# Side-chain replacements in an antibody against a YlbF family regulator

The target is a YlbF family regulator from a Lachnospiraceae bacterium.

Target sequence: MSSIQKSTEDLIESVKSGAAYRRYRKCEKALKKYPGLSEKLDKLRGDIYRLYDGSNSEELLENTEELQRMYQEMHKIPEVNAYLEAETELILQVRNIYRRLVGEVGIEPPDM

Starting antibody Fv, with heavy and light chains each numbered sequentially: VH: EVQLQESGPGLAKPSQTLSLTCSVTGSSSTKSGINWIRKFPGNKLEYMGYIRHNSFALYNPSLKSQISITRDTSKNHYYLQLNSVTTEDTATYYCARSSGTERALYVWGTGTTVTVSS VL: DIVLTQSPASLPVSLGQRATISCRASKSLNAFFPLPLHWYQQKPGQPPKPLIYLQDNLYSGVPARFSGSGSGTDFTLNIHPVEEEDAATYYCQHFLFPQSTFGGGTKLEIK

Every structure and every change in binding we discuss is a computational prediction, unconfirmed by measurement.

## 1. Light S60G + L96F

We begin with light S60G + L96F, and predicted binding stays about the same. In CDR-L2, glycine gives up the hydrogen bond from light Ser60 to target Asp111. In CDR-L3, light Phe96 rests against target Tyr71, as the leucine did. Either both changes matter little or they cancel. The starting design remains the running best.

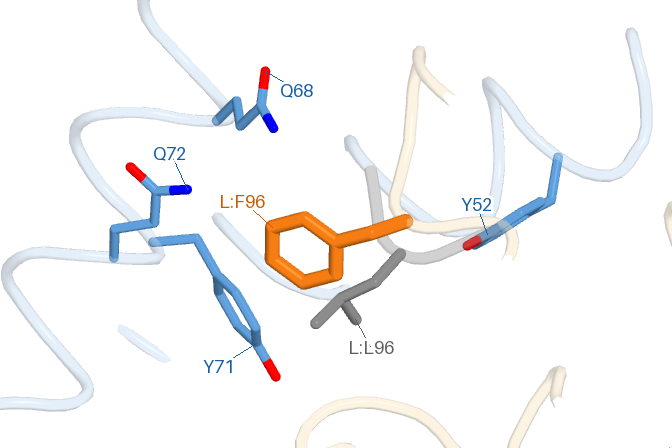
Light L96F near target Tyr52, Gln68, Tyr71 and Gln72, with the old side chain gray, the new one orange and the target residues blue. The close-ups each come from a single predicted structure, whose polar contacts are dashed; the text follows the consensus of the predictions, so the two can differ.

## 2. Light F97Y

Light F97Y also leaves the modelled interaction essentially unchanged. Light Phe97, in CDR-L3, nestles among target Ile48, Leu51, Tyr52, Thr64, Leu67 and Gln68. Tyrosine loses Ile48 and Leu67 but keeps the rest, including a backbone hydrogen bond to target Tyr52. The added hydroxyl seems tolerable, but we keep phenylalanine.

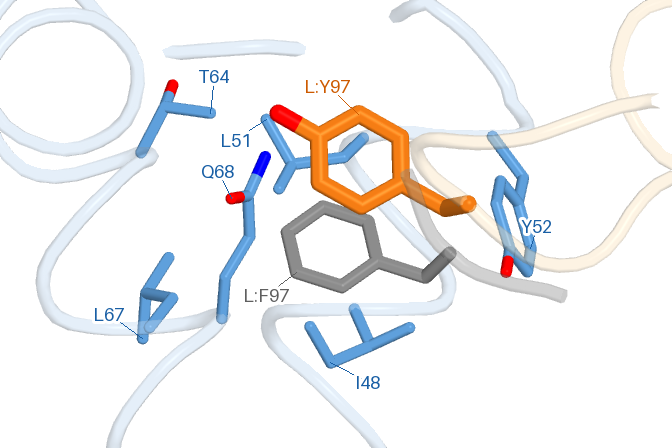
Light F97Y among target Ile48, Leu51, Tyr52, Thr64, Leu67 and Gln68.

## 3. Heavy H53Y + light F33G

For heavy H53Y + light F33G, the predicted effect is neutral. Heavy His53, in CDR-H2, only grazes target Gly54, whereas tyrosine hydrogen-bonds to its backbone. Meanwhile, CDR-L1 loses the ring of light Phe33 that lay against target Ile91. A gain may be offsetting a loss, and neither replacement is kept.

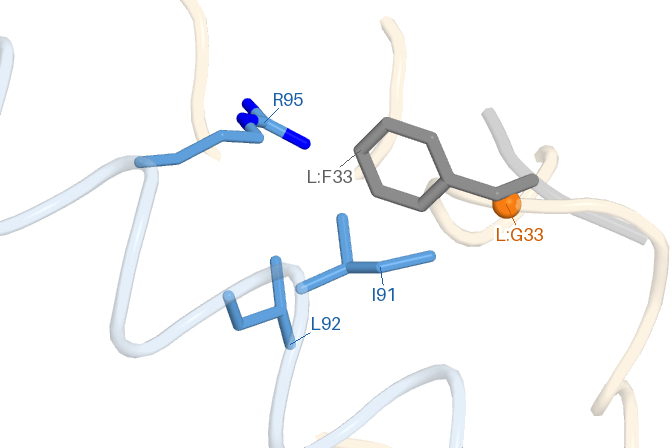
Light F33G beside target Ile91, Leu92 and Arg95.

## 4. Heavy K31Y + light D56K

Now take heavy K31Y + light D56K, which is predicted to bind more weakly. The variant cannot be placed reliably, so we reason from the old contacts. Heavy Lys31, in CDR-H1, hardly reaches target Asp53, but light Asp56, in CDR-L2, forms salt bridges with target Arg95 and Arg99. Lysine would bring a positive charge to those arginines. Repulsion is plausible, though the heavy replacement may contribute. We discard both.

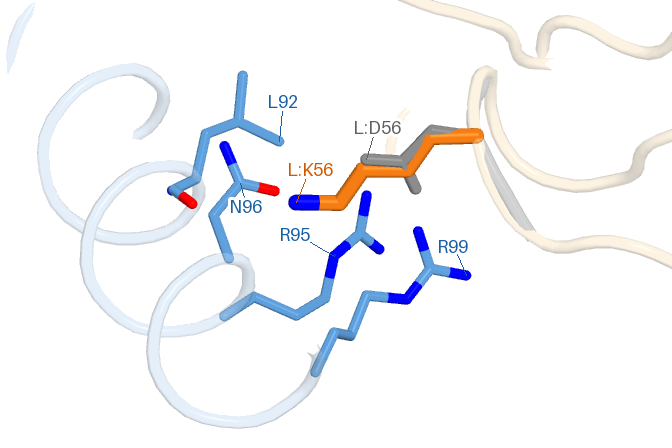
Light D56K, overlaid on the earlier pose, with target Leu92, Arg95, Asn96 and Arg99.

## 5. Light S28N + N30W

With light S28N + N30W in CDR-L1, expected binding holds level. Light Asn28 preserves serine's hydrogen bond to target Glu85. Light Trp30 lies against target His75 and Leu84, where asparagine met Glu85 and Thr88. Both new residues make backbone hydrogen bonds to target His75, but bonds elsewhere to target Arg95 and Glu89 disappear. It looks like an even trade, and the running best stands.

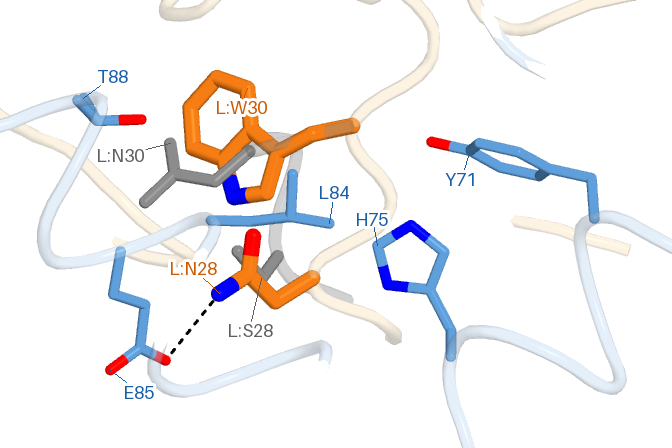
Light S28N + N30W with target Tyr71, His75, Leu84, Glu85 and Thr88.

## 6. Light L54R

Light L54R is expected neither to help nor to hurt. The CDR-L2 leucine brushes target Arg95, and arginine makes a backbone hydrogen bond to it. Some packing appears on target Tyr52 and Leu41, while light Phe97 leaves target Thr64. Notice that extra contacts need not improve a prediction. Leucine stays.

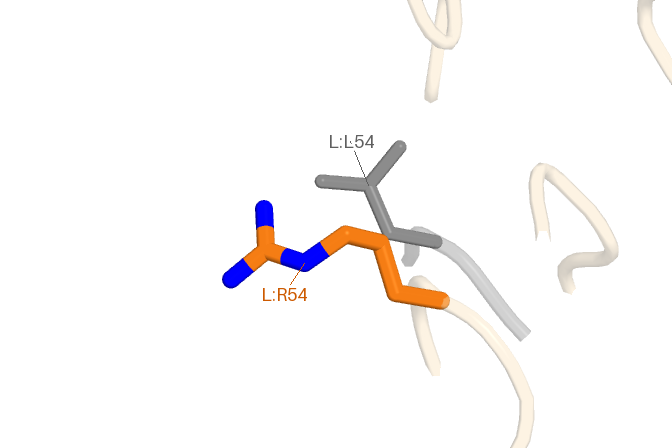
Light L54R, with no target residue near enough to draw.

## 7. Light L35D + F95Y

With light L35D + F95Y, the modelled interaction gets weaker. Light Leu35, in CDR-L1, sits against target Thr88 and Leu92, while light Phe95, in CDR-L3, skims target Tyr52. We have no dependable structure for the variant. Burying a charged aspartate beside a leucine is probably costly, but we cannot separate that from the tyrosine's effect. Neither goes forward.

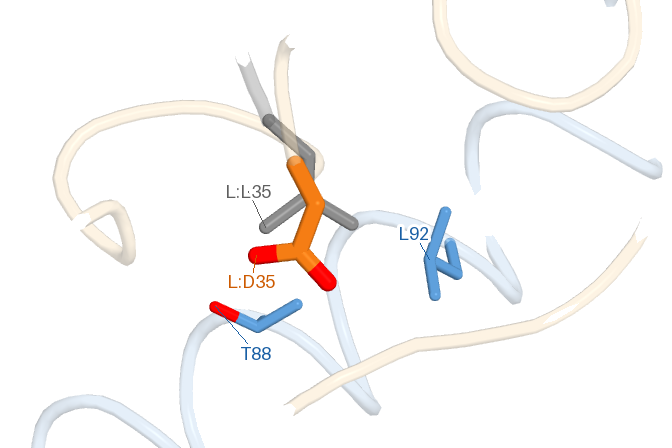
Light L35D next to target Thr88 and Leu92.

## 8. Light Q99L

Light Q99L makes no appreciable difference to predicted binding. Neither glutamine nor leucine at this CDR-L3 position holds a lasting contact with the target, which probably explains the result despite small rearrangements elsewhere. We are still working from the starting design.

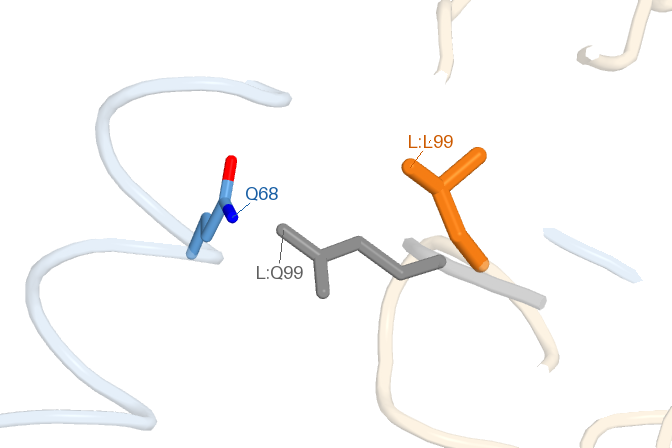
Light Q99L with target Gln68.

## 9. Heavy F56R

Heavy F56R is predicted to bind more tightly. The CDR-H2 phenylalanine leans on target Leu61, and arginine keeps that contact while also reaching target Glu62. This part of the target mixes hydrophobic and acidic side chains, so a long carbon chain with a positive tip may suit it better than a ring. The replacement comes alone, so it earns the credit and enters the running best.

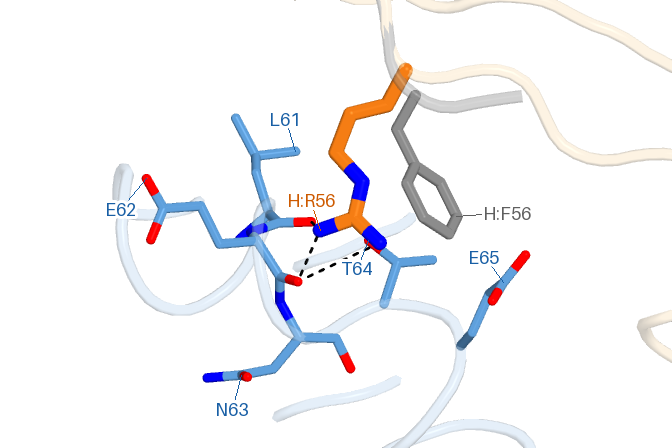
Heavy F56R near target Leu61, Glu62 and Glu65, with the old binder overlaid on the new pose.

## 10. Light N57W + F97Y

Light N57W + F97Y is expected to be a much weaker binder. In the running best, light Asn57 in CDR-L2 hydrogen-bonds to target Arg99, and light Phe97 now meets target Gln68 and bonds through its backbone to Gln72. The variant's placement is uncertain. Since light F97Y was tolerated earlier, suspicion falls on the bulky tryptophan, although the ring's surroundings have since changed. We drop the pair.

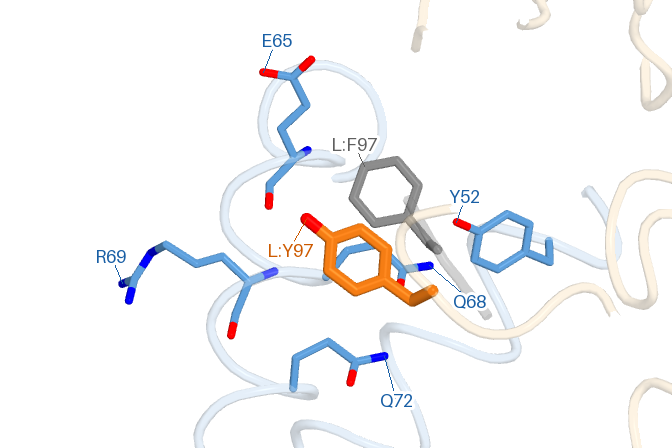
Light F97Y, superimposed on the earlier pose, with target Tyr52, Gln68 and Gln72.

## 11. Heavy G33F + light P98N

For heavy G33F + light P98N, the predicted effect is strongly positive. Heavy position 33, in CDR-H1, has no stable target contact before or after. In CDR-L3, light Pro98 has none either, and asparagine only brushes target Leu51, Leu61 and Thr64. These direct contacts do not explain the gain.

The antibody does shift, however. Heavy Arg52, Leu58 and Glu102 pick up contacts with target Gly54, Leu61 and Tyr52, respectively, while light Asn30 loosens from target Glu85 and Thr88. Replacing glycine and proline may reshape the loops, but we cannot say which matters more. Both join the running best.

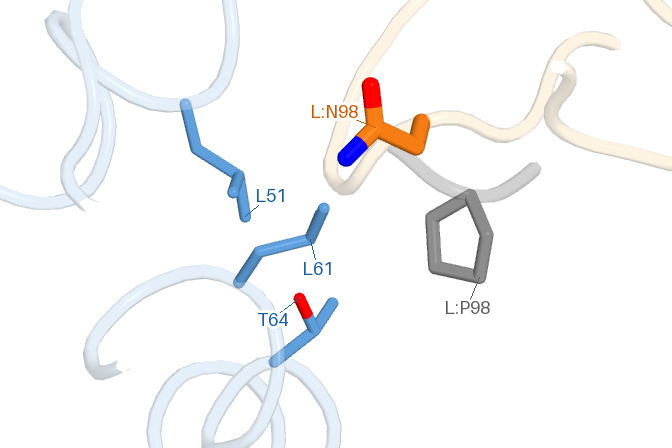
Light P98N with target Leu51, Leu61 and Thr64, the old binder superimposed on the new pose.

## 12. Light N57E

Light N57E is predicted to bind far more weakly. That may surprise you, because asparagine's hydrogen bond to target Arg99 becomes salt bridges with Arg95 and Arg99. Contacts also rearrange around target Tyr52, which loses its bond to heavy Glu102, but nothing clearly accounts for so large a drop. Perhaps a longer side chain fits poorly here, which would also agree with the tryptophan variant. We keep asparagine.

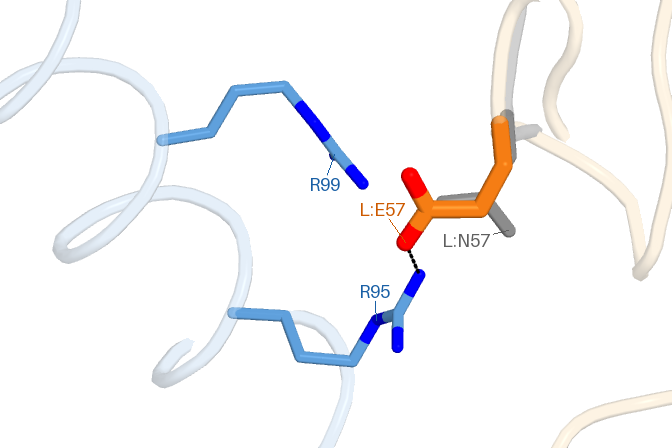
Light N57E facing target Arg95 and Arg99.

## 13. Heavy R56Y + R103K

Heavy R56Y + R103K is expected to hurt a great deal. Heavy Arg56 by now forms a salt bridge with target Glu58 while resting on Leu61. Tyrosine touches target Leu61 and Thr64 but cannot pair charges. In CDR-H3, heavy Arg103 lies against target Tyr52 and hydrogen-bonds to its backbone, and lysine does neither, despite its matching charge. Either loss could matter, and both arginines stay.

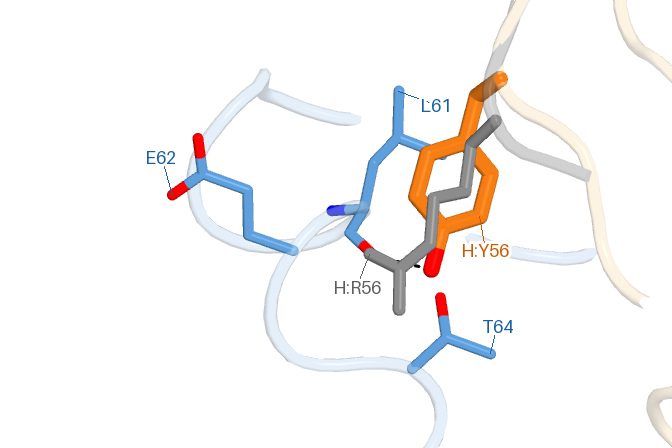
Heavy R56Y with target Leu61, Glu62 and Thr64, the old binder overlaid on the new pose.

## 14. Heavy H53Q + G100S

With heavy H53Q + G100S, the modelled interaction gets stronger. Neither histidine nor glutamine at heavy position 53 engages the target steadily. In CDR-H3, heavy Gly100 merely skims target Tyr52 and Asp53, whereas serine settles against target Gly54 with a hydrogen bond between their backbones. Heavy Arg52 also moves its packing from target Gly54 to Glu58. Serine looks the likelier contributor, though it is never tested alone. This variant becomes the running best.

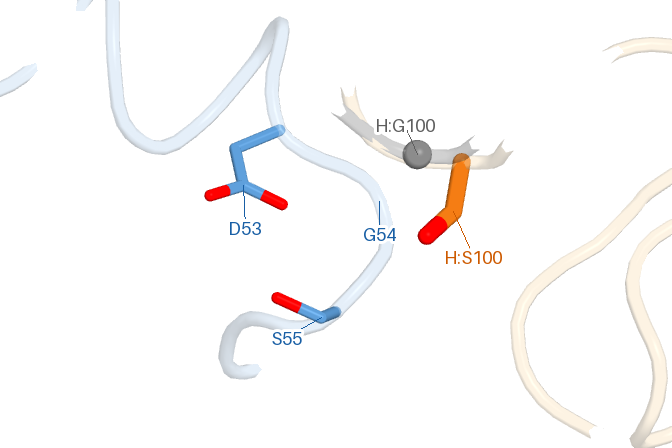
Heavy G100S beside target Asp53, Gly54 and Ser55.

## 15. Heavy S100T + light L54I

The predicted effect of heavy S100T + light L54I is strongly negative. Heavy Thr100 loses serine's backbone bond to target Gly54 and only grazes that loop, and heavy Arg52 stops packing against target Glu58. Light position 54 stays at the fringe, near target Tyr52, with either residue. Threonine's extra methyl may obstruct a close backbone approach, though isoleucine could share the blame. We keep neither.

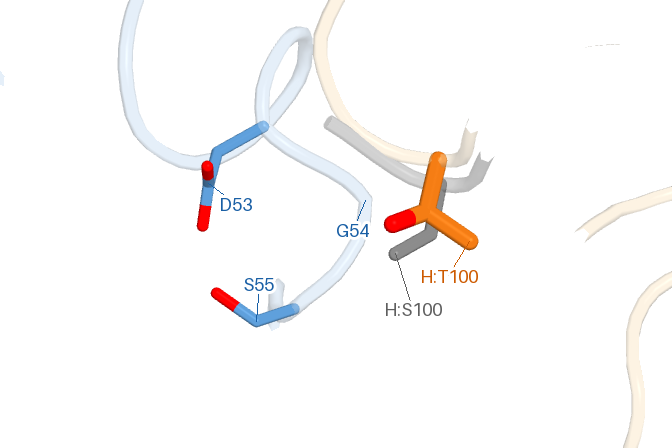
Heavy S100T alongside target Asp53, Gly54 and Ser55.

## 16. Light F32L + F97L

Light F32L + F97L is expected to be a weaker binder. In CDR-L1, light Leu32 retains target Ile48 and Tyr49 but loses the ring's contact with Tyr52. Light Leu97 keeps target Ile48, Leu67, Gln68 and Tyr71, adding a backbone bond to Gln68. Farther off, the bond between heavy Ser100 and target Gly54 disappears. The smaller side chains may fill this surface less well, so both phenylalanines remain.

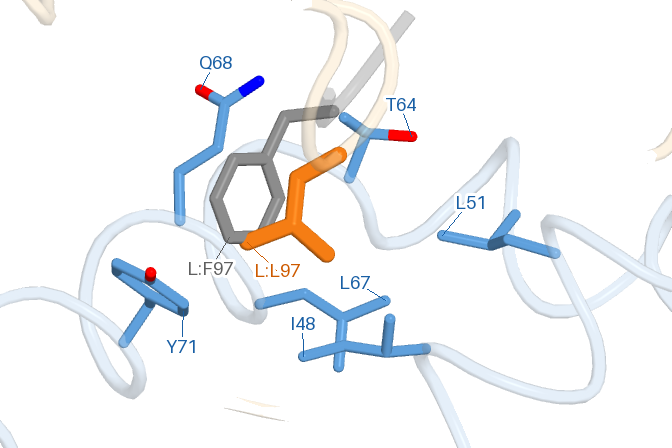
Light F97L among target Ile48, Leu67, Gln68 and Tyr71.

## 17. Heavy E102T + light N30R

With heavy E102T + light N30R, the modelled interaction gets much weaker. Heavy Glu102, in CDR-H3, makes a backbone hydrogen bond to target Tyr52, while threonine just brushes target Met112. Light Arg30 rests against target Leu84 and Glu85, which asparagine scarcely reached. Elsewhere, heavy Arg52 loses its salt bridge to target Glu58, and heavy Ser100 its bond to target Gly54. Those losses may explain the drop, whichever replacement causes them. The running best stands.

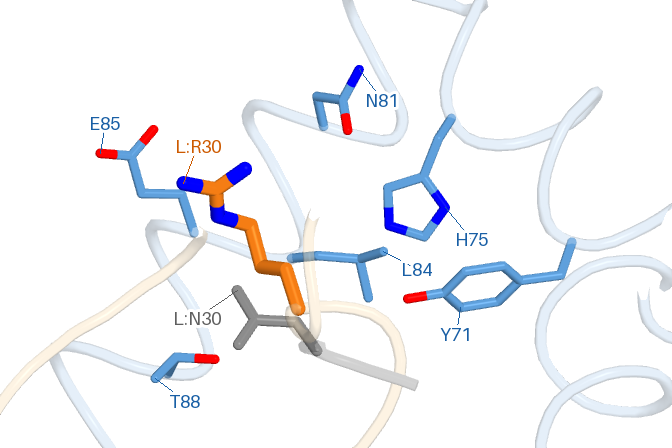
Light N30R with target Tyr71, Leu84, Glu85 and Thr88.

## What this target wants

The overall best is variant 14, which carries heavy G33F + H53Q + F56R + G100S and light P98N. It is predicted to bind far more tightly than the starting design, with a confidently modelled interface.

Final sequence: VH: EVQLQESGPGLAKPSQTLSLTCSVTGSSSTKSFINWIRKFPGNKLEYMGYIRQNSRALYNPSLKSQISITRDTSKNHYYLQLNSVTTEDTATYYCARSSSTERALYVWGTGTTVTVSS VL: DIVLTQSPASLPVSLGQRATISCRASKSLNAFFPLPLHWYQQKPGQPPKPLIYLQDNLYSGVPARFSGSGSGTDFTLNIHPVEEEDAATYYCQHFLFNQSTFGGGTKLEIK

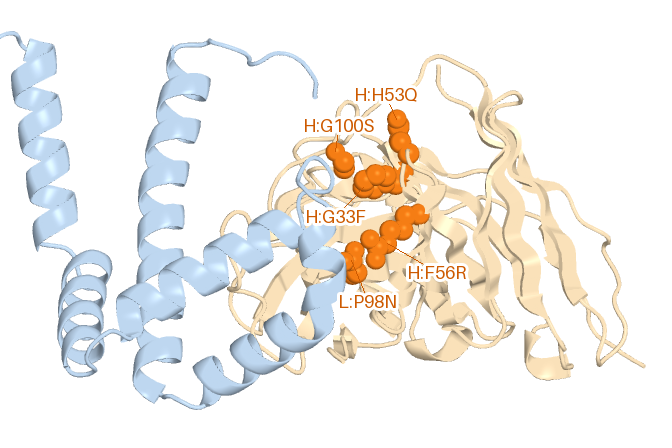
The whole final complex, with the target pale blue, the binder pale orange and side chains that differ from the start as orange spheres.

The predictions favor a close fit around target Tyr52 through Glu58. Heavy Ser100 meets target Gly54 backbone to backbone, while heavy Glu102 and Arg103 hold target Tyr52. Arginines at heavy positions 52 and 56 pair with target Glu58 and lie along Leu61. Heavy Phe33, which ends up against target Gly54, is favored together with light Asn98, possibly through loop shape.

On the light chain, the predictions favor aromatic rings at positions 32 and 97 around target Ile48, and hydrophobic Leu35 against target Thr88. Opposite target Arg95 and Arg99, they favor acidic light Asp56 beside small, neutral light Asn57.

The clearest thing to avoid is glutamate at light position 57, however attractive its salt bridges look. With less certainty, since these replacements came in pairs, the predictions also discourage bulk at that position, positive charge at light 56, negative charge at light 35, branching at heavy 100 and lysine at heavy 103. Whatever you change, check that the heavy chain still holds target Tyr52, Gly54 and Glu58.